The target is the plasmid stabilization system protein ParE from Gammaproteobacteria.

Target sequence: MHGKHSIKFVPRLKMTKQILFTPSAEKDLILAKNFYAKVDPMLGEYCADSLMLDIERLRFFAGVHAKVFGQYRMIARTFPFSIYYQLPNENDILIVAVLDSRINPKTMAQRLG

Starting minibinder sequence: LSEKQREFLRMQEELEEIAAAGLSKAAEDFLQYLATVKNIVLRIKDGKAPEINYRMLEVIKRRIKKEFGVDLNAFSFEELVEIFEADQ

Backbone model:
Amino acid sequence: MHGKHSIKFVPRLKMTKQILFTPSAEKDLILAKNFYAKVDPMLGEYCADSLMLDIERLRFFAGVHAKVFGQYRMIARTFPFSIYYQLPNENDILIVAVLDSRINPKTMAQRLG
Amino acid sequence: LSEKQREFLRMQEELEEIAAAGLSKAAEDFLQYLATVKNIVLRIKDGKAPEINYRMLEVIKRRIKKEFGVDLNAFSFEELVEIFEADQ
């Protein structure tokens, strides 16, 4: 059962997926950054950097999240957003929305449905 | 929870209803700031907050007080943790 320990892994296979954004997801990121930048410009940059770090983790975790309206949903770790994505093929991760975690159901259905 | 903490939670619930109905952008903004504060406070409690989170907390509390008249510094850190854990 444990006879294959001599060749443990090919570490770069998961790191080759391409992360793509829809135009509307790009706008979501700009809006998220700007919401916090009006409080403090450094907070806007921290928000943007934190969301991109969360998105980059999808290179390891894409596909493990629950689905909402047919989209995978990852909850951001630092700022209160949900990141919605699709896996259209084995090589791509498509970010379709970055929405306030408190967004109302009507807006959520319109954006994701 | 103290009466002051319970009053805060009741206010939050009312604002959540108003924001969910789409009736107030101010309520939506307040709740977004408050959710951000909740995330930071809980990360500090768990010992996982980098130094920038302490600065974030200070500037967001100041913005909440200026924009909405709500002074989160009226609560100790432990009282804020209690509020946010009761909200989970």
């Amino acid at each position: 059962m444990h006879g294959k320990h001599s060749i443990k892994f090919v570490p770069r296979l998961k790191m080759t997926k391409q992360i793509l954004f829809t135009p509307s997801a790009e706008k979501d990121l700009i809006l998220a950054k700007n919401f916090y930048a009006k409080v403090d410009p450094m907070l806007g940059e921290y928000c943007a950097d934190s969301l991109m770090l969360d998105i980059e983790r999808l290179r390891f975790f894409a596909g493990v999240h629950a689905k909402v309206f047919g989209q995978y949903r990852m909850i951001a770790r630092t700022f209160p957003f949900s990141i919605y994505y699709q896996l259209p093929n084995e090589n791509d991760i498509l970010i379709v929305a970055v929405l306030d975690s408190r967004i109302n159901p009507k807006t959520m259905a319109q954006r994701l449905g | 929870l103290s009466e002051k903490q319970r009053e805060f939670l009741r206010m939050q619930e009312e604002l959540e209803e108003i924001a969910a109905a789409g009736l107030s952008k101010a309520a939506e903004d307040f709740l977004q700031y408050l959710a951000t504060v909740k995330n930071i406070v809980l990360r500090i409690k768990d010992g996982k907050a980098p130094e920038i989170n302490y600065r974030m907390l200070e500037v967001i509390k100041r913005r909440i007080k200026k924009e909405f008249g709500v002074d989160l510094n009226a609560f100790s850190f432990e009282e804020l943790v209690e509020i946010f854990e009761a909200d989970q």

Every structure and every effect on binding described here is a model's prediction rather than a measurement.

Round 1 puts D29L and N53W into the starting binder, our first baseline, and the variant ranks far lower. In the baseline, D29 on helix 2 rests against target F35, and N53 on helix 3 hydrogen-bonds to target Y46. Tryptophan may be too bulky to keep that bond, but the variant has no reliable bound structure, and neither mutation can be singled out.

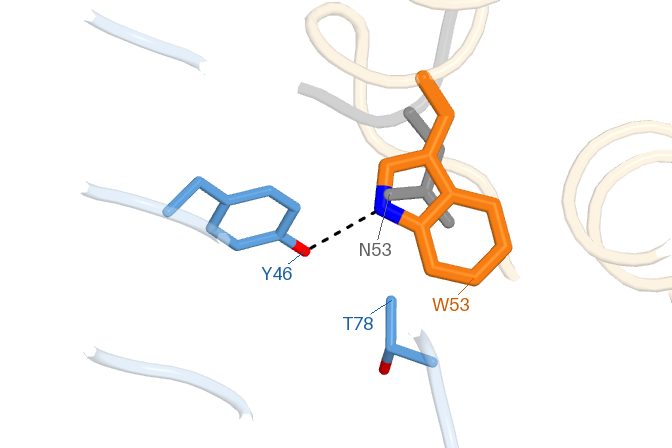
Binder mutation N53W beside target Y46 and T78, with the old side chain in gray, the new one in orange and target residues in blue. Only one of the repeated predictions is pictured each time, with dashes for its possible hydrogen bonds; the discussion ignores those that don't recur across predictions.

Round 2 tries M56L alone, which is predicted to diminish binding. From helix 3, the methionine reaches target L43, Y46 and F79. Leucine keeps L43 and Y46 but misses F79, suggesting that a long, flexible side chain fits this hydrophobic patch better than a shorter, branched one. M56 stays.

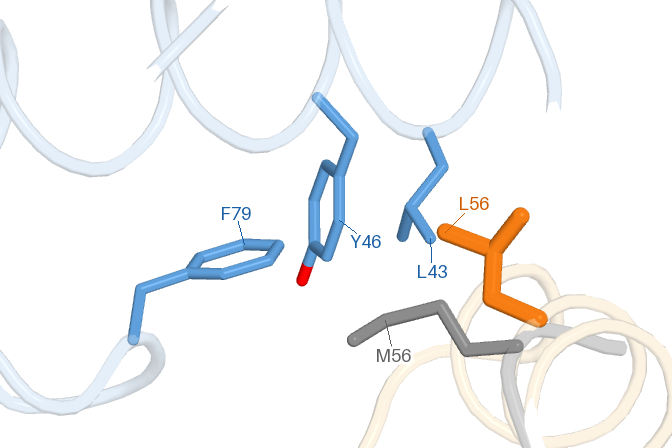
Binder mutation M56L among target L43, Y46 and F79.

Round 3 pairs Q32N with I60V, for a large predicted loss. Binder Q32, on helix 2, lies against target F35 and hydrogen-bonds to target Y36, while I60, on helix 3, meets target L43. Both replacements are shorter and may fall short of these partners, though the model cannot place the variant with confidence.

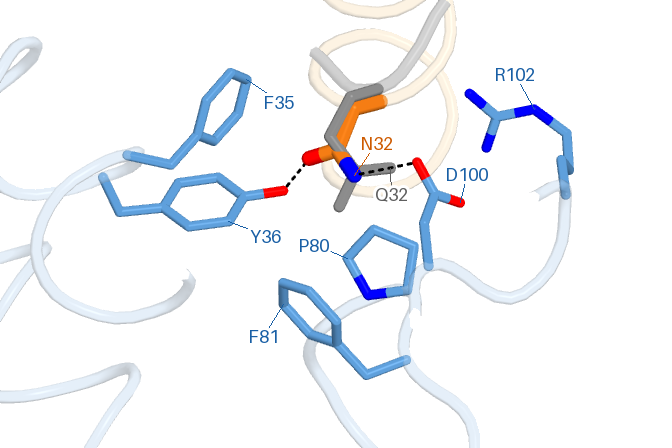
Binder mutation Q32N near target F35, Y36 and P80.

With Q32W and Y33I, the round 4 design is much less likely to bind, by the model. The original helix 2 neighbors both touch target F35, and Y33 also covers target V39. Adding a large ring at one position while removing the ring next door could spoil this fit, but no dependable complex emerges to show it.

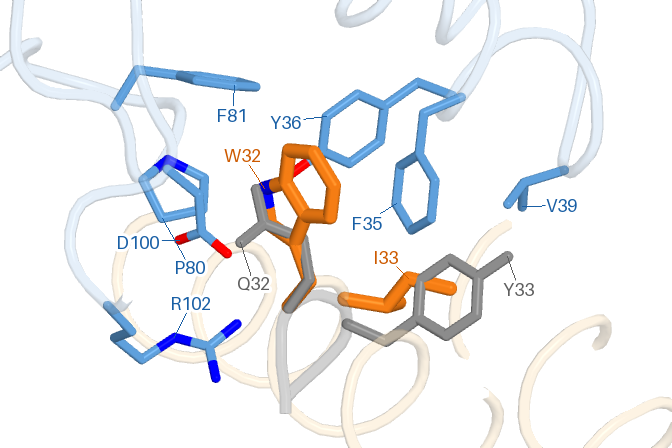
Binder mutations Q32W and Y33I with target F35, Y36, V39 and P80.

Round 5 combines D29W and Q32R, and the result is expected to be a far weaker binder. Both original residues lean on target F35. Two larger side chains might crowd that ring, although the variant's placement is too uncertain to tell.

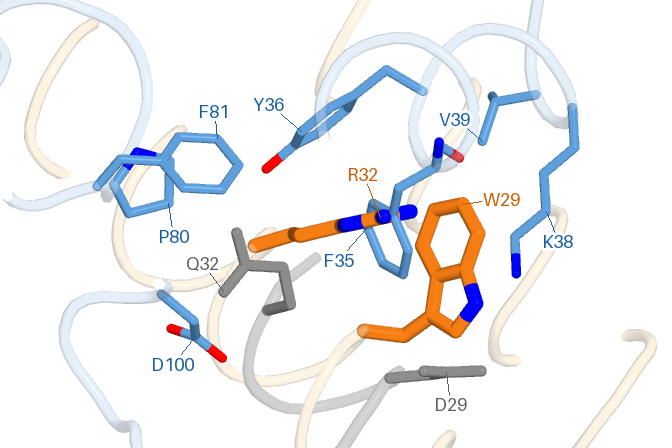
Binder mutations Q32R and D29W, overlaid on the baseline's pose, near target F35, Y36 and K38.

In round 6, A20L with Q32I ranks far below the baseline. Binder A20, on helix 1, only grazes target N104, and isoleucine cannot reproduce the hydrogen bond from Q32 to target Y36. With no trustworthy bound structure, the cause remains open.

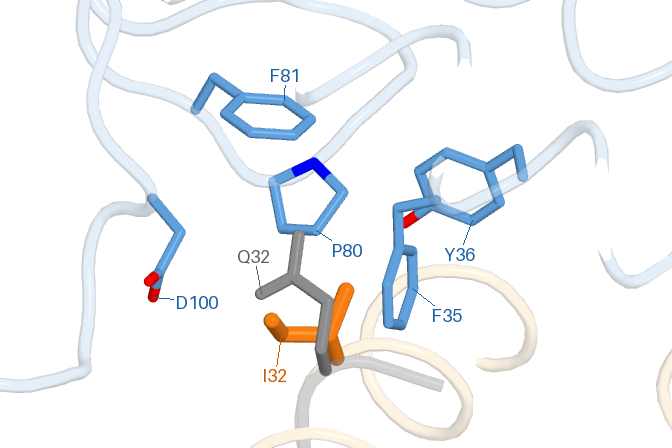
Binder mutation Q32I beside target F35, Y36 and P80.

Round 7 tests D29N, and the ranking is essentially unchanged. Asparagine sits against target F35 just as aspartate does, so the negative charge seems dispensable here. The baseline keeps D29.

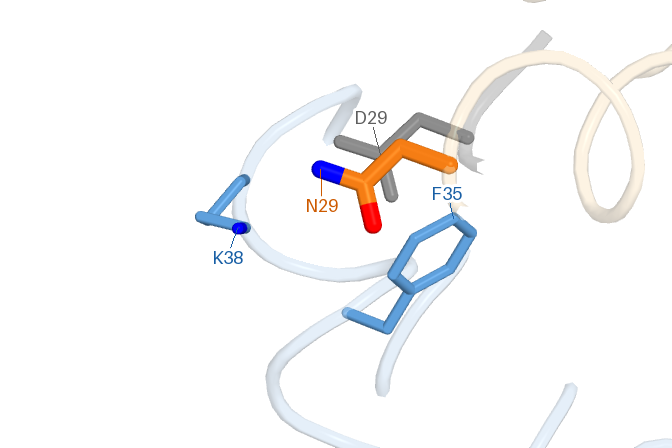
Binder mutation D29N with target F35 and K38.

Round 8 introduces E16F and M56P, which together are predicted to diminish binding sharply. Phenylalanine cannot form the salt bridge that E16, on helix 1, makes with target R102. Proline removes methionine's reach into the hydrophobic patch and may distort helix 3. Either could explain why the model finds no convincing arrangement.

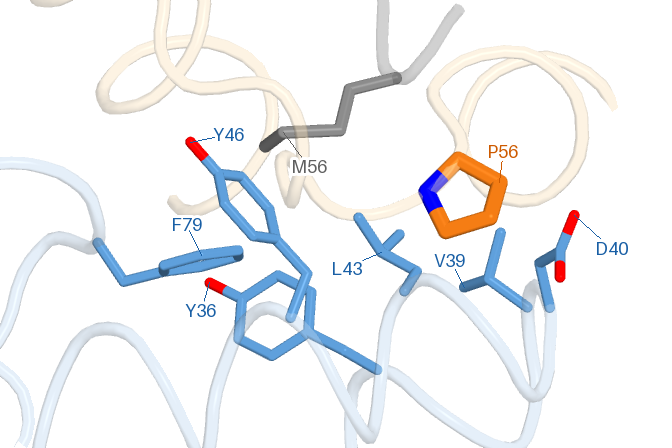
Binder mutation M56P, overlaid on the baseline's pose, near target L43, Y46 and F79.

Y33Q and I60F, in round 9, bring a large predicted loss. The first removes the ring covering target F35 and V39, and the second puts a bulkier group where isoleucine meets target L43. Lost packing and crowding are both plausible, but the new contacts cannot be reliably modelled. The starting design is still the baseline.

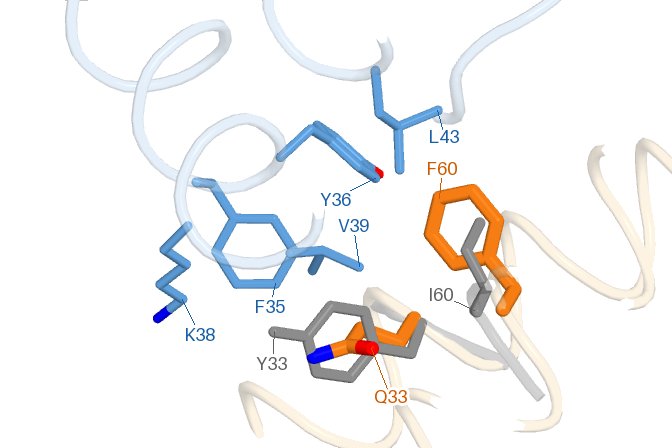
Binder mutations Y33Q and I60F, overlaid on the baseline's pose, with target F35, V39 and L43.

Round 10 makes I52R and N53E on helix 3, and the pair ranks higher. Arginine lies against target Y46 as isoleucine did, while glutamate keeps the hydrogen bond to Y46 and adds packing against it. Elsewhere, binder R43 loses a hydrogen bond to target T78, and binder R55 and M56 lose touch with target M42 and F79, respectively. Fuller engagement of Y46 may outweigh these losses, though the two mutations cannot be judged separately. Both enter the baseline.

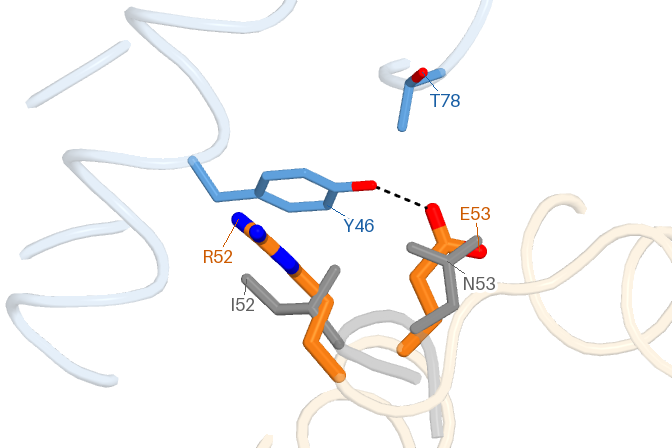
Binder mutations N53E and I52R beside target Y46 and T78.

Round 11 adds V59K, with no appreciable change in predicted binding. The helix 3 valine only brushes target V39 and D40, whereas lysine lies against D40 and forms a salt bridge with it. An exposed ion pair often barely repays the cost of displacing water and ordering a flexible chain, which may be the case here. V59 is retained.

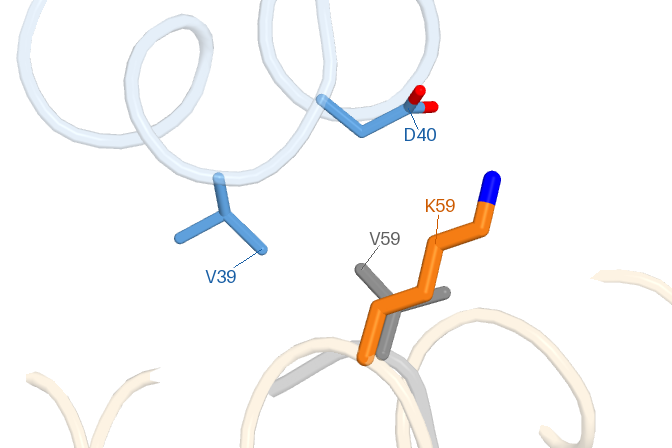
Binder mutation V59K near target V39 and D40.

In round 12, R63Y is predicted to boost binding. The helix 3 arginine hydrogen-bonds to the backbone of target K38 and touches target V39; tyrosine gives up the bond and packs against both residues. Helix 2 adjusts too. Binder Y33 gains a hydrogen bond to the backbone of target F35 and contact with target Y36, while binder Q32 loses its bond to Y36 and meets target P80. The ring probably suits the nonpolar parts of K38 and V39 and may help seat the neighboring helix. Y63 is carried forward.

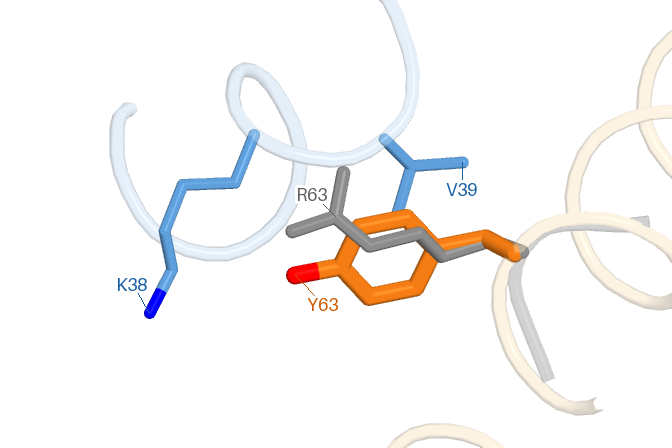
Binder mutation R63Y with target K38 and V39.

Round 13 brings Q32L and I40F to helix 2, and by the model this design is more likely to bind. Leucine preserves the contacts that Q32 now has with target F35, P80 and D100, minus a hydrogen bond to the P80 backbone. Binder I40 has no consistent partner, but phenylalanine reaches target L43, T78 and F79. Binder V59 also settles against target D40, while binder R43 loses hydrogen bonds to the backbone of target R77 and T78. Added hydrophobic burial plausibly outweighs the lost bonds, with the credit belonging to the pair. Both join the baseline.

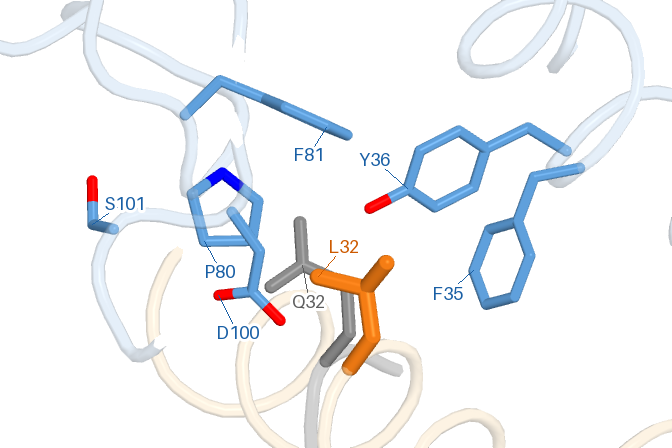
Binder mutation Q32L among target F35, P80 and D100.

Round 14 tries F40H and R43H, a combination that ranks lower. On helix 2, H43 keeps arginine's contact with target T78 and adds packing and a backbone hydrogen bond at target R77. H40, however, merely skims target Y46 and T78, abandoning phenylalanine's hold on L43 and F79. A smaller, more polar ring seems a poor match for that patch, and the baseline stands.

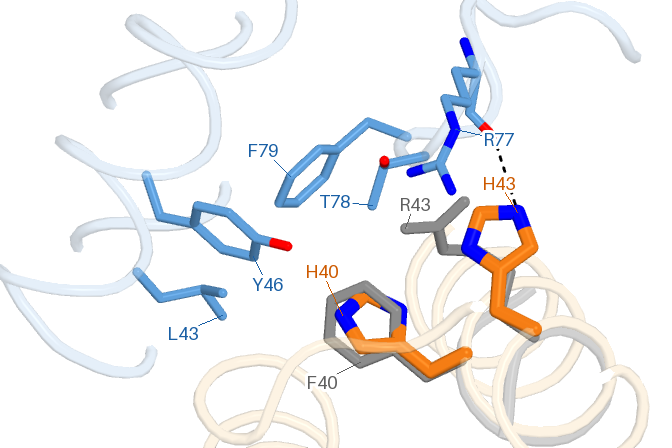
Binder mutations F40H and R43H with target L43, Y46, R77, T78 and F79.

N39L and Y63I, in round 15, yield what is expected to be a weaker binder. On helix 2, leucine trades the hydrogen bond from N39 to the backbone of target T78 for contact with target F79 and P80. I63 holds target V39 but lets go of K38. Binder Y33 also loses the contacts it gained in round 12, and binder F40 parts from target L43. Removing the Y63 ring may undo its earlier benefit, though N39L could contribute. Neither is kept.

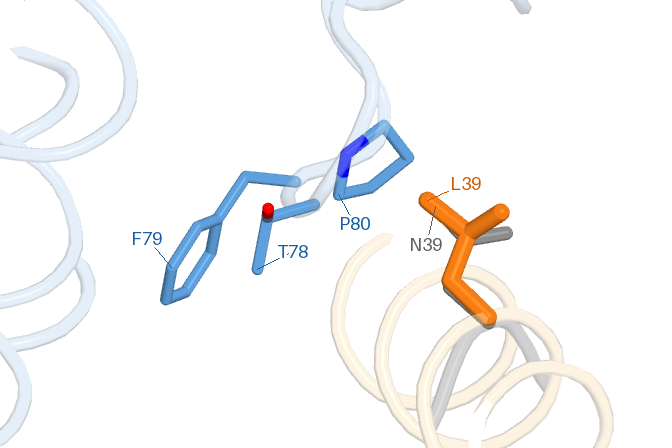
Binder mutation N39L beside target T78, F79 and P80.

Round 16 combines F40Y with I60T, and the predicted loss is large. Both original side chains press on target L43, and each replacement brings a hydroxyl group toward that nonpolar surface. Burying these groups could be costly, but the model offers no credible complex to confirm it. The baseline is unchanged.

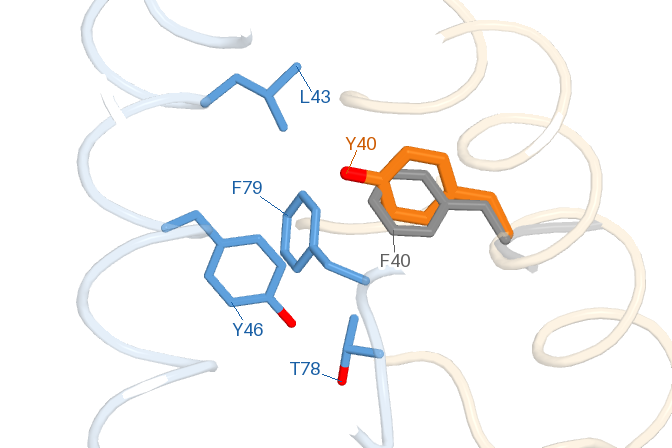
Binder mutation F40Y, overlaid on the baseline's pose, near target L43, Y46, T78 and F79.

The best design overall comes from round 13. It carries Q32L, I40F, I52R, N53E and R63Y, ranks far above the start, and has a confidently predicted interface.

Final binder sequence: LSEKQREFLRMQEELEEIAAAGLSKAAEDFLLYLATVKNFVLRIKDGKAPEREYRMLEVIKRYIKKEFGVDLNAFSFEELVEIFEADQ

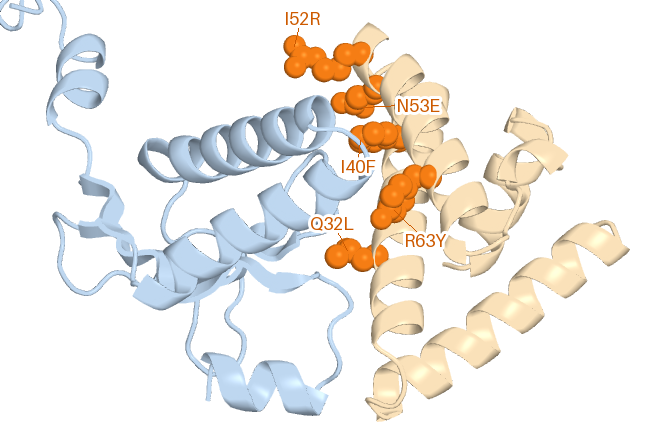
The whole final complex, with the target in pale blue, the binder in pale orange and side chains that differ from the start as orange spheres.

For this target, the predictions favor hydrophobic and aromatic packing from binder helices 2 and 3. On helix 2, that means leucine at 32 against target F35 and P80, tyrosine at 33 over target F35, Y36 and V39, and phenylalanine at 40 reaching target L43, T78 and F79. On helix 3, it means methionine at 56 and isoleucine at 60 against target L43, and tyrosine at 63 across target K38 and V39. Of the retained mutations, only R63Y shows its benefit in isolation.

Around this core, the favored design places long polar side chains, R52 and E53, on target Y46. It also keeps the salt bridge from binder E16 to target R102 and the hydrogen bonds from binder T36 and N39 to target Y36 and the T78 backbone, respectively. Removing the charge at binder position 29 or adding a salt bridge at 59 makes little predicted difference. The predictions disfavor leucine at 56 and, on the evidence of paired mutations only, proline at 56, polar groups at 40 or 60, a resized residue at 60, very bulky residues at 32, and loss of the rings at 33 or 63.